# Reading an antibody interface with an HxlR-type protein

A helix-borne glutamate, hydrogen-bonded by two antibody loops at once, marks this site on a bacterial HTH hxlR-type domain-containing protein. The site also offers several arginines and hydrophobic patches. Every structure and every shift in binding described here comes from computation, not experiment.

Target: MVLDHKLVFTADEVYCPVRATLALLGQKWVPHIIYELIGGKRRFNELATVVGGCNSRTLRDRLRALEELEIVSRRIVETMPPWVEYELTSRGRELAQALSGLEAWGRRYMMPPA

Starting antibody Fv: VH: QVQLQESGPGLVKPSETLSLTCTVSGFPVFLGSSHWVRQAPGKGLEWLGVIKVAESTNYNTPFTSRLTISVDTSKNQFSLKLSSVTAADTAVYYCARTLEMILDHWGQGTLVTVSS VL: EIVLTQSPDFQSVTPKEKVTITCRASQSVGYDLHWYQQKPDQSPKLLIKHADERMSGIPSRFSGSGSGTDFTLTINSLEAEDAATYYCQQDEYRPWTFGQGTKLEIK

The predicted pose of the binder on its target:
């Protein structure tokens, strides 16, 4: 996890929640995982496919960090064969809603030239 | 650097409540889960329970009626209370934290002896 | 509750030799099996997370393998400082459980 002291505290050693949020969202794949869970629960392999380009170890580490912060919840459906599902918590859905403004901004300003 | 330090009485009488506090420095207590683990003399490690970032708790089955884990975010501390102790509760008690669901930060441990 | 059974309980070992410690889970824990080292009078230290991911600062002579129910910690070319008790731990299911421990001593 990359919620490192330098990223979450100011130079004056004051904890900053905005810095902590930006540090979390700045981790590769974290915003992508959140967006792909907006529509409901997904199995690990589905997330790996839709996020794309994220190896399994990195995806697991990101999901465990999000689980730790109670942004996603993890449910073991079966152990043989392995089946684990992930879903946004209520706190995760609030974060996803906060991110929706970035989607609108991106659709307006991160488009290919006409 | 994240550091954890247990504090509390080293001697507790049978039937009383064992109470310990873990002081966390270098990282906010509310950005990770806080755990207690104990080790009876000459024995293995036993996970007691956790308080999560939203303050819900989960306790190991034998302790559900006796164990309370709590957090004080203003002091950056979390605590253990174990009621109705017996000699079987004599152990080294460790506080520990997860940041990615992995117990990667541990206190130095404190021995609590339950004796008349 | 997931029972983790380690083997052996105790082993006396000559320096420079290879040591293998096993951990068997009573049901599958996937890759959610971690290894700790505990030296006398010290707290446990995480060596390997998720079966085979060595933690930063852990010597390369330590390695882990396995998935599901059968896991192995290997120490290639044992050093005197490796005398300790080793524990496996699973966090796939609540309650979280530890193996009973494997004590290594140096001859």
């Amino acid at each position: 996890m990359v919620l490192d002291h330098k990223l979450v505290f100011t130079a004056d050693e004051v904890y900053c929640p905005v810095r902590a949020t930006l540090a979390l969202l700045g981790q590769k794949w974290v915003p992508h995982i959140i967006y792909e869970l907006i529509g409901g629960k997904r199995r690990f392999n589905e997330l790996a496919t839709v996020v794309g380009g994220c190896n399994s170890r990195t995806l697991r580490d990101r999901l465990r960090a999000l689980e730790e912060l109670e942004i996603v919840s993890r449910r073991i459906v079966e152990t043989m064969p392995p089946w684990v599902e992930y879903e946004l918590t209520s706190r995760g859905r609030e974060l996803a809603q906060a991110l929706s403004g970035l989607e609108a901004w991106g659709r307006r300003y991160m488009m290919p030239p006409a | 650097q994240v550091q954890l330090q247990e504090s509390g009485p080293g001697l507790v009488k049978p039937s009383e409540t064992l109470s310990l506090t873990c002081t966390v420095s270098g990282f906010p207590v509310f950005l990770g889960s806080s755990h207690w683990v104990r080790q009876a003399p000459g024995k293995g490690l036993e996970w007691l329970g956790v308080i999560k970032v939203a303050e819900s708790t989960n306790y190991n089955t034998p302790f559900t009626s006796r164990l309370t884990i709590s957090v004080d975010t203003s002091k950056n501390q979390f605590s253990l209370k174990l009621s109705s102790v017996t000699a079987a509760d004599t152990a080294v008690y460790y506080c520990a934290r997860t940041l990615e669901m992995i117990l990667d930060h541990w206190g130095q441990g404190t021995l609590v002896t339950v004796s008349s | 509750e997931i029972v983790l059974t380690q083997s052996p309980d105790f082993q006396s070992v000559t320096p420079k030799e290879k040591v293998t410690i096993t951990c068997r889970a009573s049901q599958s824990v996937g890759y959610d099996l971690h290894w700790y080292q505990q030296k006398p009078d010290q707290s446990p230290k995480l060596l390997i997370k998720h079966a085979d991911e060595r933690m930063s600062g852990i010597p390369s002579r330590f390695s882990g393998s396995g998935s599901g129910t059968d896991f192995t910690l290997t120490i290639n070319s044992l050093e005197a400082e490796d005398a300790a008790t080793y524990y496996c731990q699973q966090d796939e299911y609540r309650p979280w459980t530890f193996g009973q421990g494997t004590k290594l001593e140096i001859k």

Numbering is sequential along each chain. Binder residues carry VH or VL, and all others belong to the target. Each mutant is made from, and compared with, the incumbent, the best design so far.

## The E70 loop, the I76 strand and R57

VH A54, in CDR-H2, makes a backbone hydrogen bond to E70. Suppose VH A54→T is introduced. What happens to binding?

Prediction: It likely improves, and the mutation is carried forward. Threonine keeps the backbone bond, adds a side-chain hydrogen bond and rests against E70. Its small hydroxyl-bearing side chain seems well suited to the carboxylate.

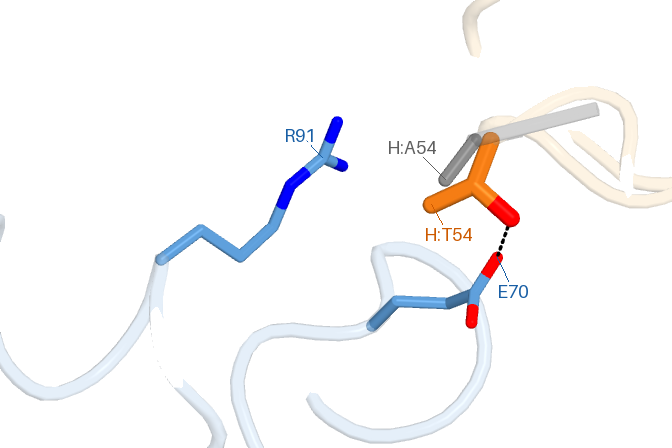
VH A54→T near target E70 and R91, with the old side chain gray, the new one orange and target residues blue. The close-ups each come from a single predicted structure, whose polar contacts are dashed; the text goes by what most predictions agree on, which may be fewer bonds.

VL Y93, in CDR-L3, lies against I76 and T79. Is VL Y93→W an improvement over the incumbent?

Prediction: No, it is on par, and tyrosine stays. Tryptophan meets the same residues, so the larger ring apparently adds little, even with new contacts between VL H50 and R64.

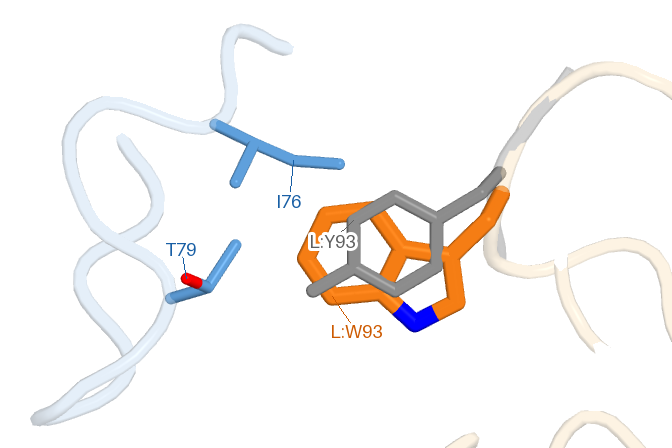
VL Y93→W beside target I76 and T79.

VL D52, in CDR-L2, forms a salt bridge with R57. Is VL D52→S tolerated without loss of predicted affinity?

Prediction: No, much of it is lost. The mutant cannot be placed reliably on the target. A plausible cause is that neutral serine cannot replace the charge pairing.

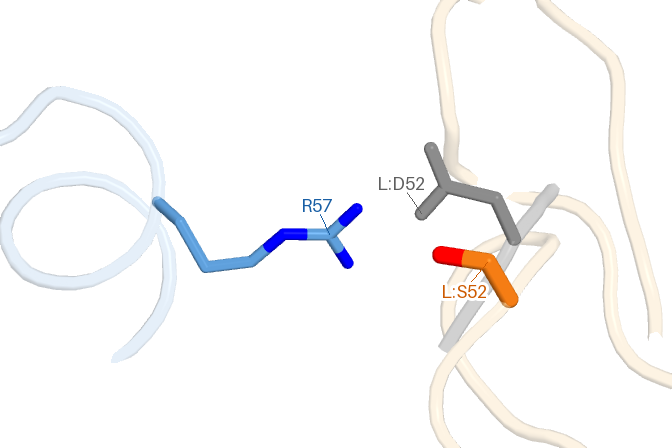
VL D52→S with target R57.

VH T54 hydrogen-bonds to E70 and nestles against it. How would you characterise the outcome of VH T54→K?

Prediction: Severely impaired binding, with no dependable bound structure. Lysine might seem a natural partner for glutamate, but its length or charge probably fits this spot poorly.

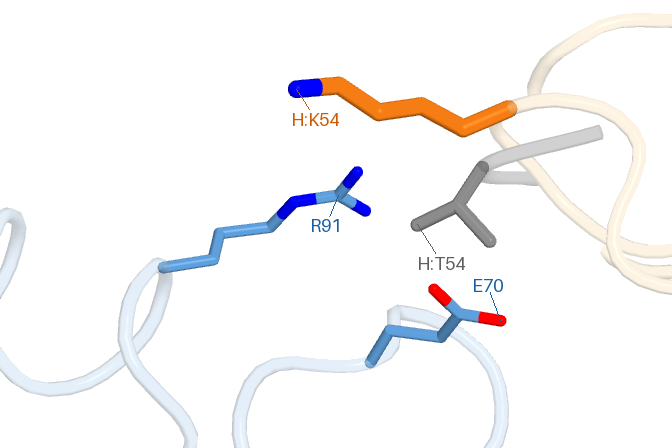
VH T54→K near target E70 and R91.

## Around E68 and along the strand

VH S33, in CDR-H1, hydrogen-bonds to E68 through both backbone and side chain. Should you expect VH S33→D to leave binding intact, or change it?

Prediction: Change it, much for the worse. No convincing arrangement emerges, probably because a hydrogen-bond donor gives way to a negative charge that repels E68.

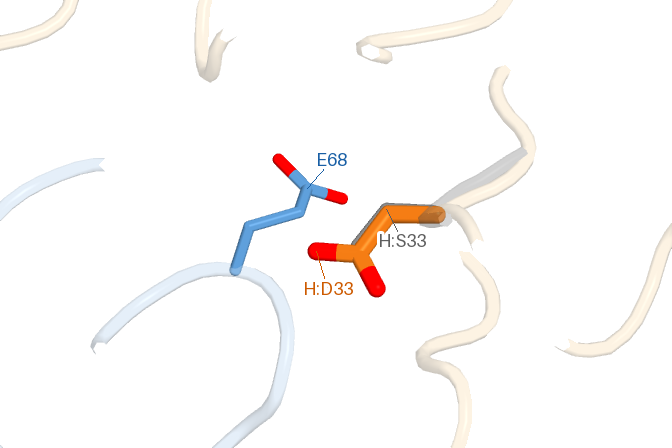
VH S33→D, laid onto the earlier design's pose, beside target E68.

VL Y93 covers I76 and T79. What happens to binding if VL Y93→V is introduced?

Prediction: Probably very little, and the incumbent stands. Valine only grazes I76. Since larger and smaller side chains both match tyrosine, this packing seems to contribute little.

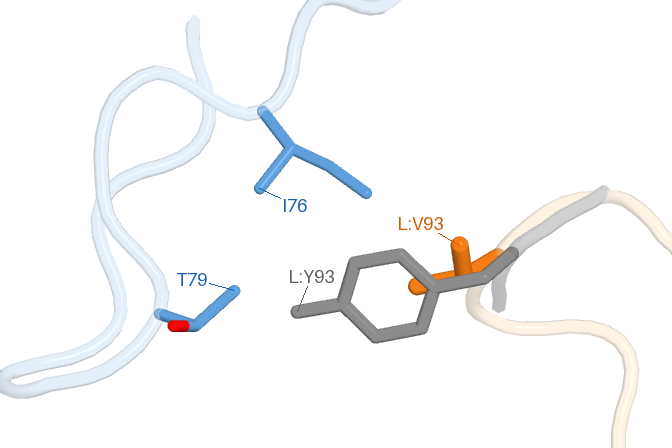
VL Y93→V with target I76 and T79.

VH T98, in CDR-H3, also hydrogen-bonds to E68. Does VH T98→Y improve on the incumbent?

Prediction: No, it is a long step backward, leaving the binding geometry uncertain. Tyrosine has a hydroxyl too, but its bulky ring likely carries that group out of position and crowds the site.

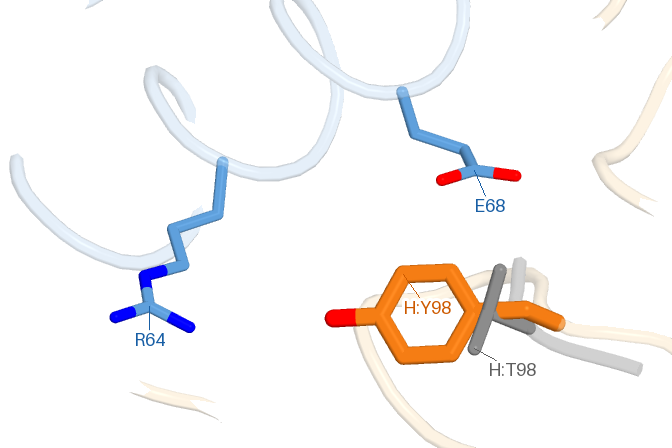
VH T98→Y near target R64 and E68.

## The helix face and the N-terminal patch

VL H50, in CDR-L2, only brushes D61 and R64. Is VL H50→K tolerated without loss of modelled affinity?

Prediction: Yes, it is about unchanged, and histidine stays. Lysine gains a salt bridge to D61 and a backbone hydrogen bond to R57, and VH E100 no longer sits near the like-charged D61. However, VL D32 loses its bridges to R64 and R74, so gains and losses may cancel.

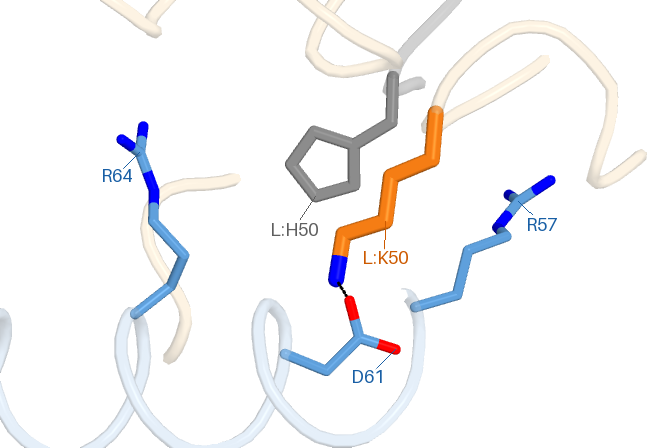
VL H50→K among target R57, D61 and R64.

VH L31 touches L3 and Y15, while VL D32 pairs with R64 and R74. How would you describe the outcome of VH L31→N + VL D32→N?

Prediction: Greatly impaired binding, without a trustworthy model of the complex. Losing hydrophobic packing, losing a charge, or both could be responsible, and the pair does not separate them.

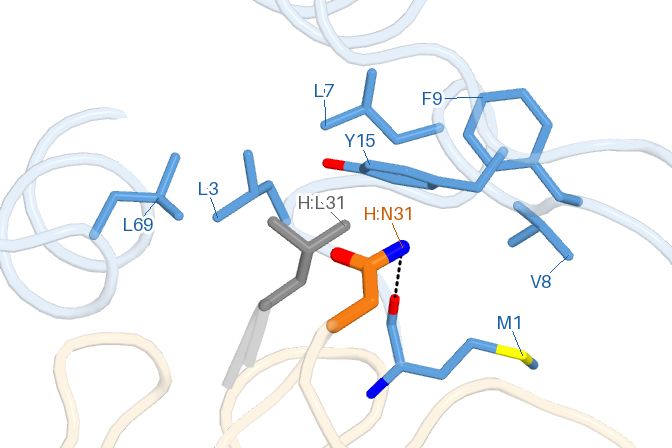
VH L31→N amid target residues including L3, F9 and Y15.

VH E100, in CDR-H3, lies close to another acid, D61. Should VH E100→I preserve binding, or alter it?

Prediction: Preserve it, so the incumbent remains. Isoleucine removes the repulsion, contacts R64 and A65, and makes a backbone hydrogen bond to E68. These favorable-looking contacts do not explain the lack of gain.

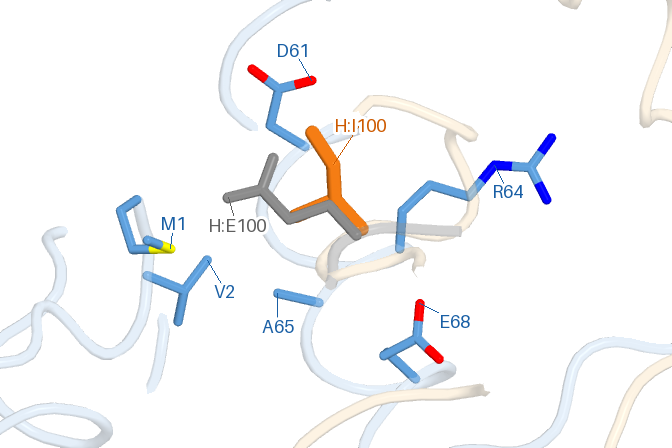
VH E100→I near target D61, R64, A65 and E68.

## The CDR3 loops and the arginines

VH L99 rests on M1, while VL E92 forms a salt bridge with R74 and touches I76. Suppose VH L99→I + VL E92→Y is introduced. What happens to binding?

Prediction: It likely improves a great deal, and both mutations are carried forward. VH I99 still meets M1. VL Y92 trades the salt bridge for a backbone hydrogen bond to R74 and lies across I76 and V84, while other binder residues gain contacts with R64. Wider hydrophobic coverage of the strands is a plausible reason, though neither mutation is tested alone.

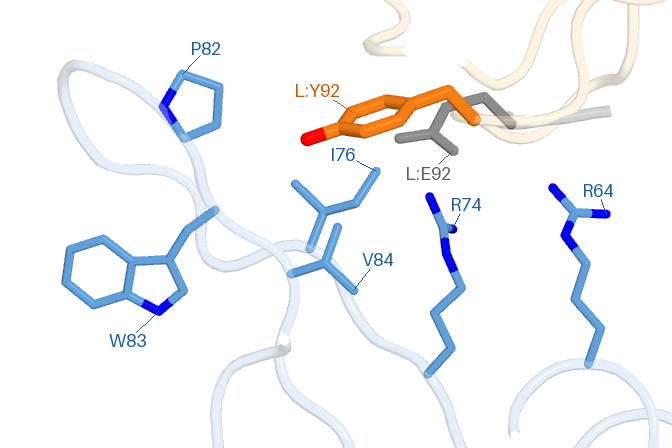
VL E92→Y with target residues including R74, I76 and V84.

VH P28 touches F9. VH M101 fits against R64, E67 and E68, with backbone hydrogen bonds to R64 and E68. Is VH P28→Y + VH M101→Y better than the new incumbent?

Prediction: No, it is far worse. VH Y28 reaches F9 and Y15, and VH Y101 keeps the packing partners but lacks both backbone bonds. Other contacts also vanish, including that of VH F27 with L3. Either ring could be disturbing the fit.

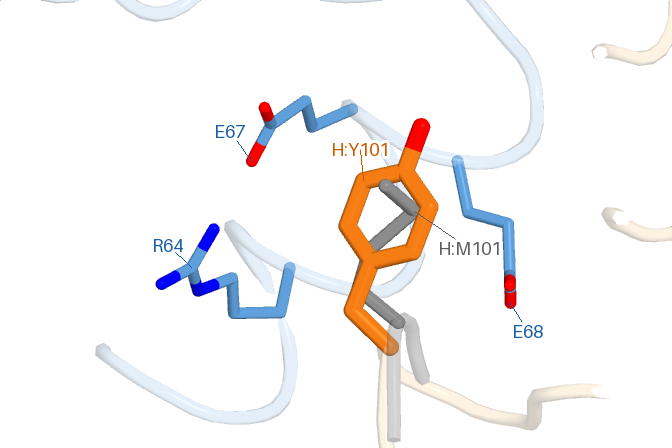
VH M101→Y in the double mutant, beside target R64, E67 and E68.

With VH M101 back against R64, E67 and E68, is VH M101→Y alone tolerated without loss of computed affinity?

Prediction: No, it falls sharply. Tyrosine now contacts V2, R64, A65 and E68, again without the backbone bonds, and neighboring VH E100 loses its packing. This mutation suffices for a large loss, perhaps because the rigid ring displaces CDR-H3. The separate effect of VH P28→Y remains unknown.

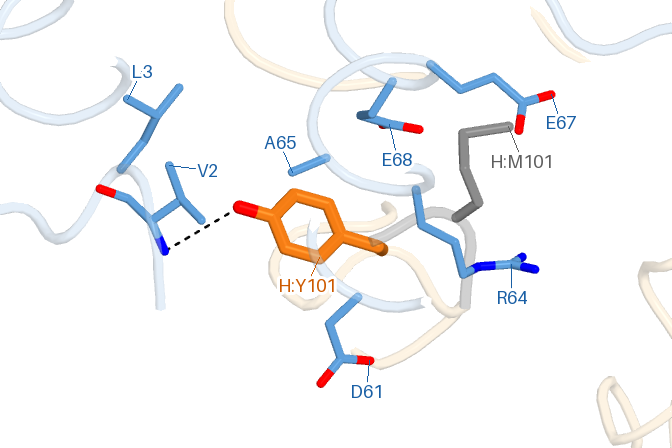
VH M101→Y alone, with target residues including V2, R64, A65 and E68.

VH M101 holds those same helix contacts, and VL D91 forms a salt bridge with R64. How would you characterise VH M101→Q + VL D91→E?

Prediction: Essentially unchanged binding, and neither mutation is kept. VH Q101 lies along R64 and E67 and hydrogen-bonds to E68 through backbone and side chain, though the backbone bond to R64 is gone. VL E91 retains the bridge. Conserving flexible shape at one position and charge at the other appears sufficient.

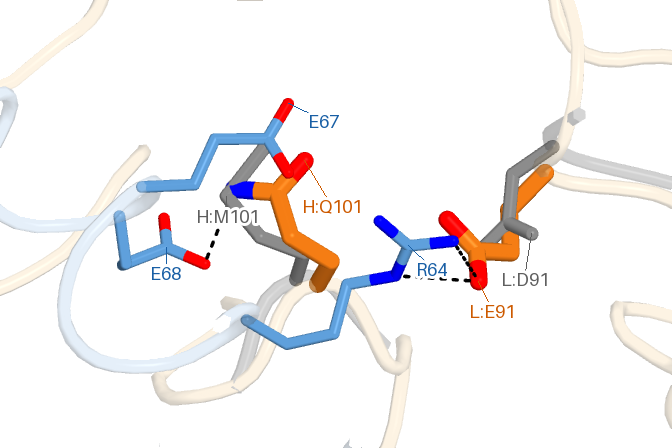
VH M101→Q + VL D91→E around target R64, E67 and E68.

VL Y31, in CDR-L1, makes only glancing contact with R60. Should you expect VL Y31→D to leave binding intact, or change it?

Prediction: Change it, for the better, and the mutation is kept. Aspartate forms a salt bridge with R60, which also gains a hydrogen bond from VL H50. Engaging this arginine seems to outweigh a lost bridge between VL K49 and D61.

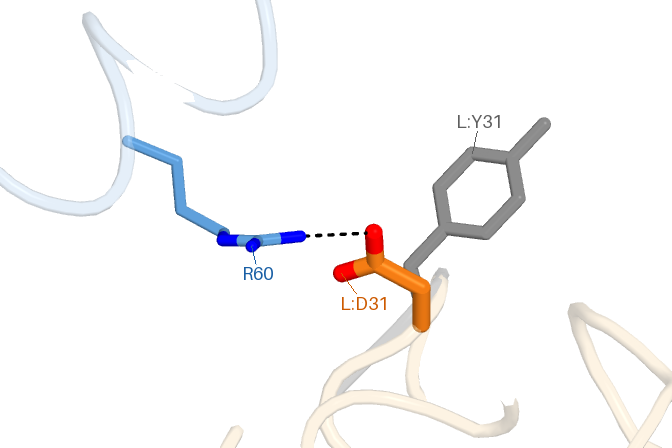
VL Y31→D beside target R60.

## The whole interface

The best design in the series carries VH A54→T + VH L99→I + VL Y31→D + VL E92→Y. It is predicted to bind far better than the start, and its interface is modelled with confidence.

Final design: VH: QVQLQESGPGLVKPSETLSLTCTVSGFPVFLGSSHWVRQAPGKGLEWLGVIKVTESTNYNTPFTSRLTISVDTSKNQFSLKLSSVTAADTAVYYCARTIEMILDHWGQGTLVTVSS VL: EIVLTQSPDFQSVTPKEKVTITCRASQSVGDDLHWYQQKPDQSPKLLIKHADERMSGIPSRFSGSGSGTDFTLTINSLEAEDAATYYCQQDYYRPWTFGQGTKLEIK

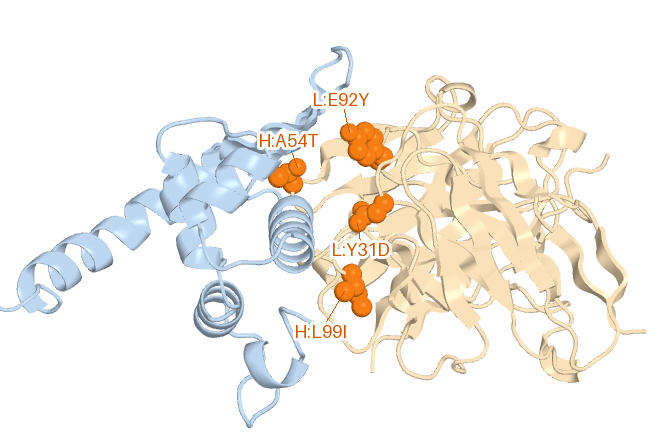
The final complex, with the target pale blue, the binder pale orange and side chains that differ from the start as orange spheres.

On VH, the predictions favor small hydroxyl side chains facing the target's glutamates: VH S33 and VH T98 at E68, and VH T54 at E70. They also favor a flexible, unbranched residue such as methionine or glutamine at VH 101. Hydrophobic VH F27, VH P28, VH F30 and VH L31 cover L3, F9 and Y15, though their individual worth is untested.

On VL, the predictions favor acids facing the helix arginines, most clearly VL D31 at R60 and VL D52 at R57, with VL D32 and VL D91 pairing with R64. Aromatic VL Y92 over I76 and V84 is favored together with VH I99. VL 50, VL 93 and VH 100 tolerate the replacements tried.

The changes to avoid are an acid at VH 33, lysine at VH 54, tyrosine at VH 98 or VH 101, loss of the acid at VL 52, and paired asparagines at VH 31 and VL 32.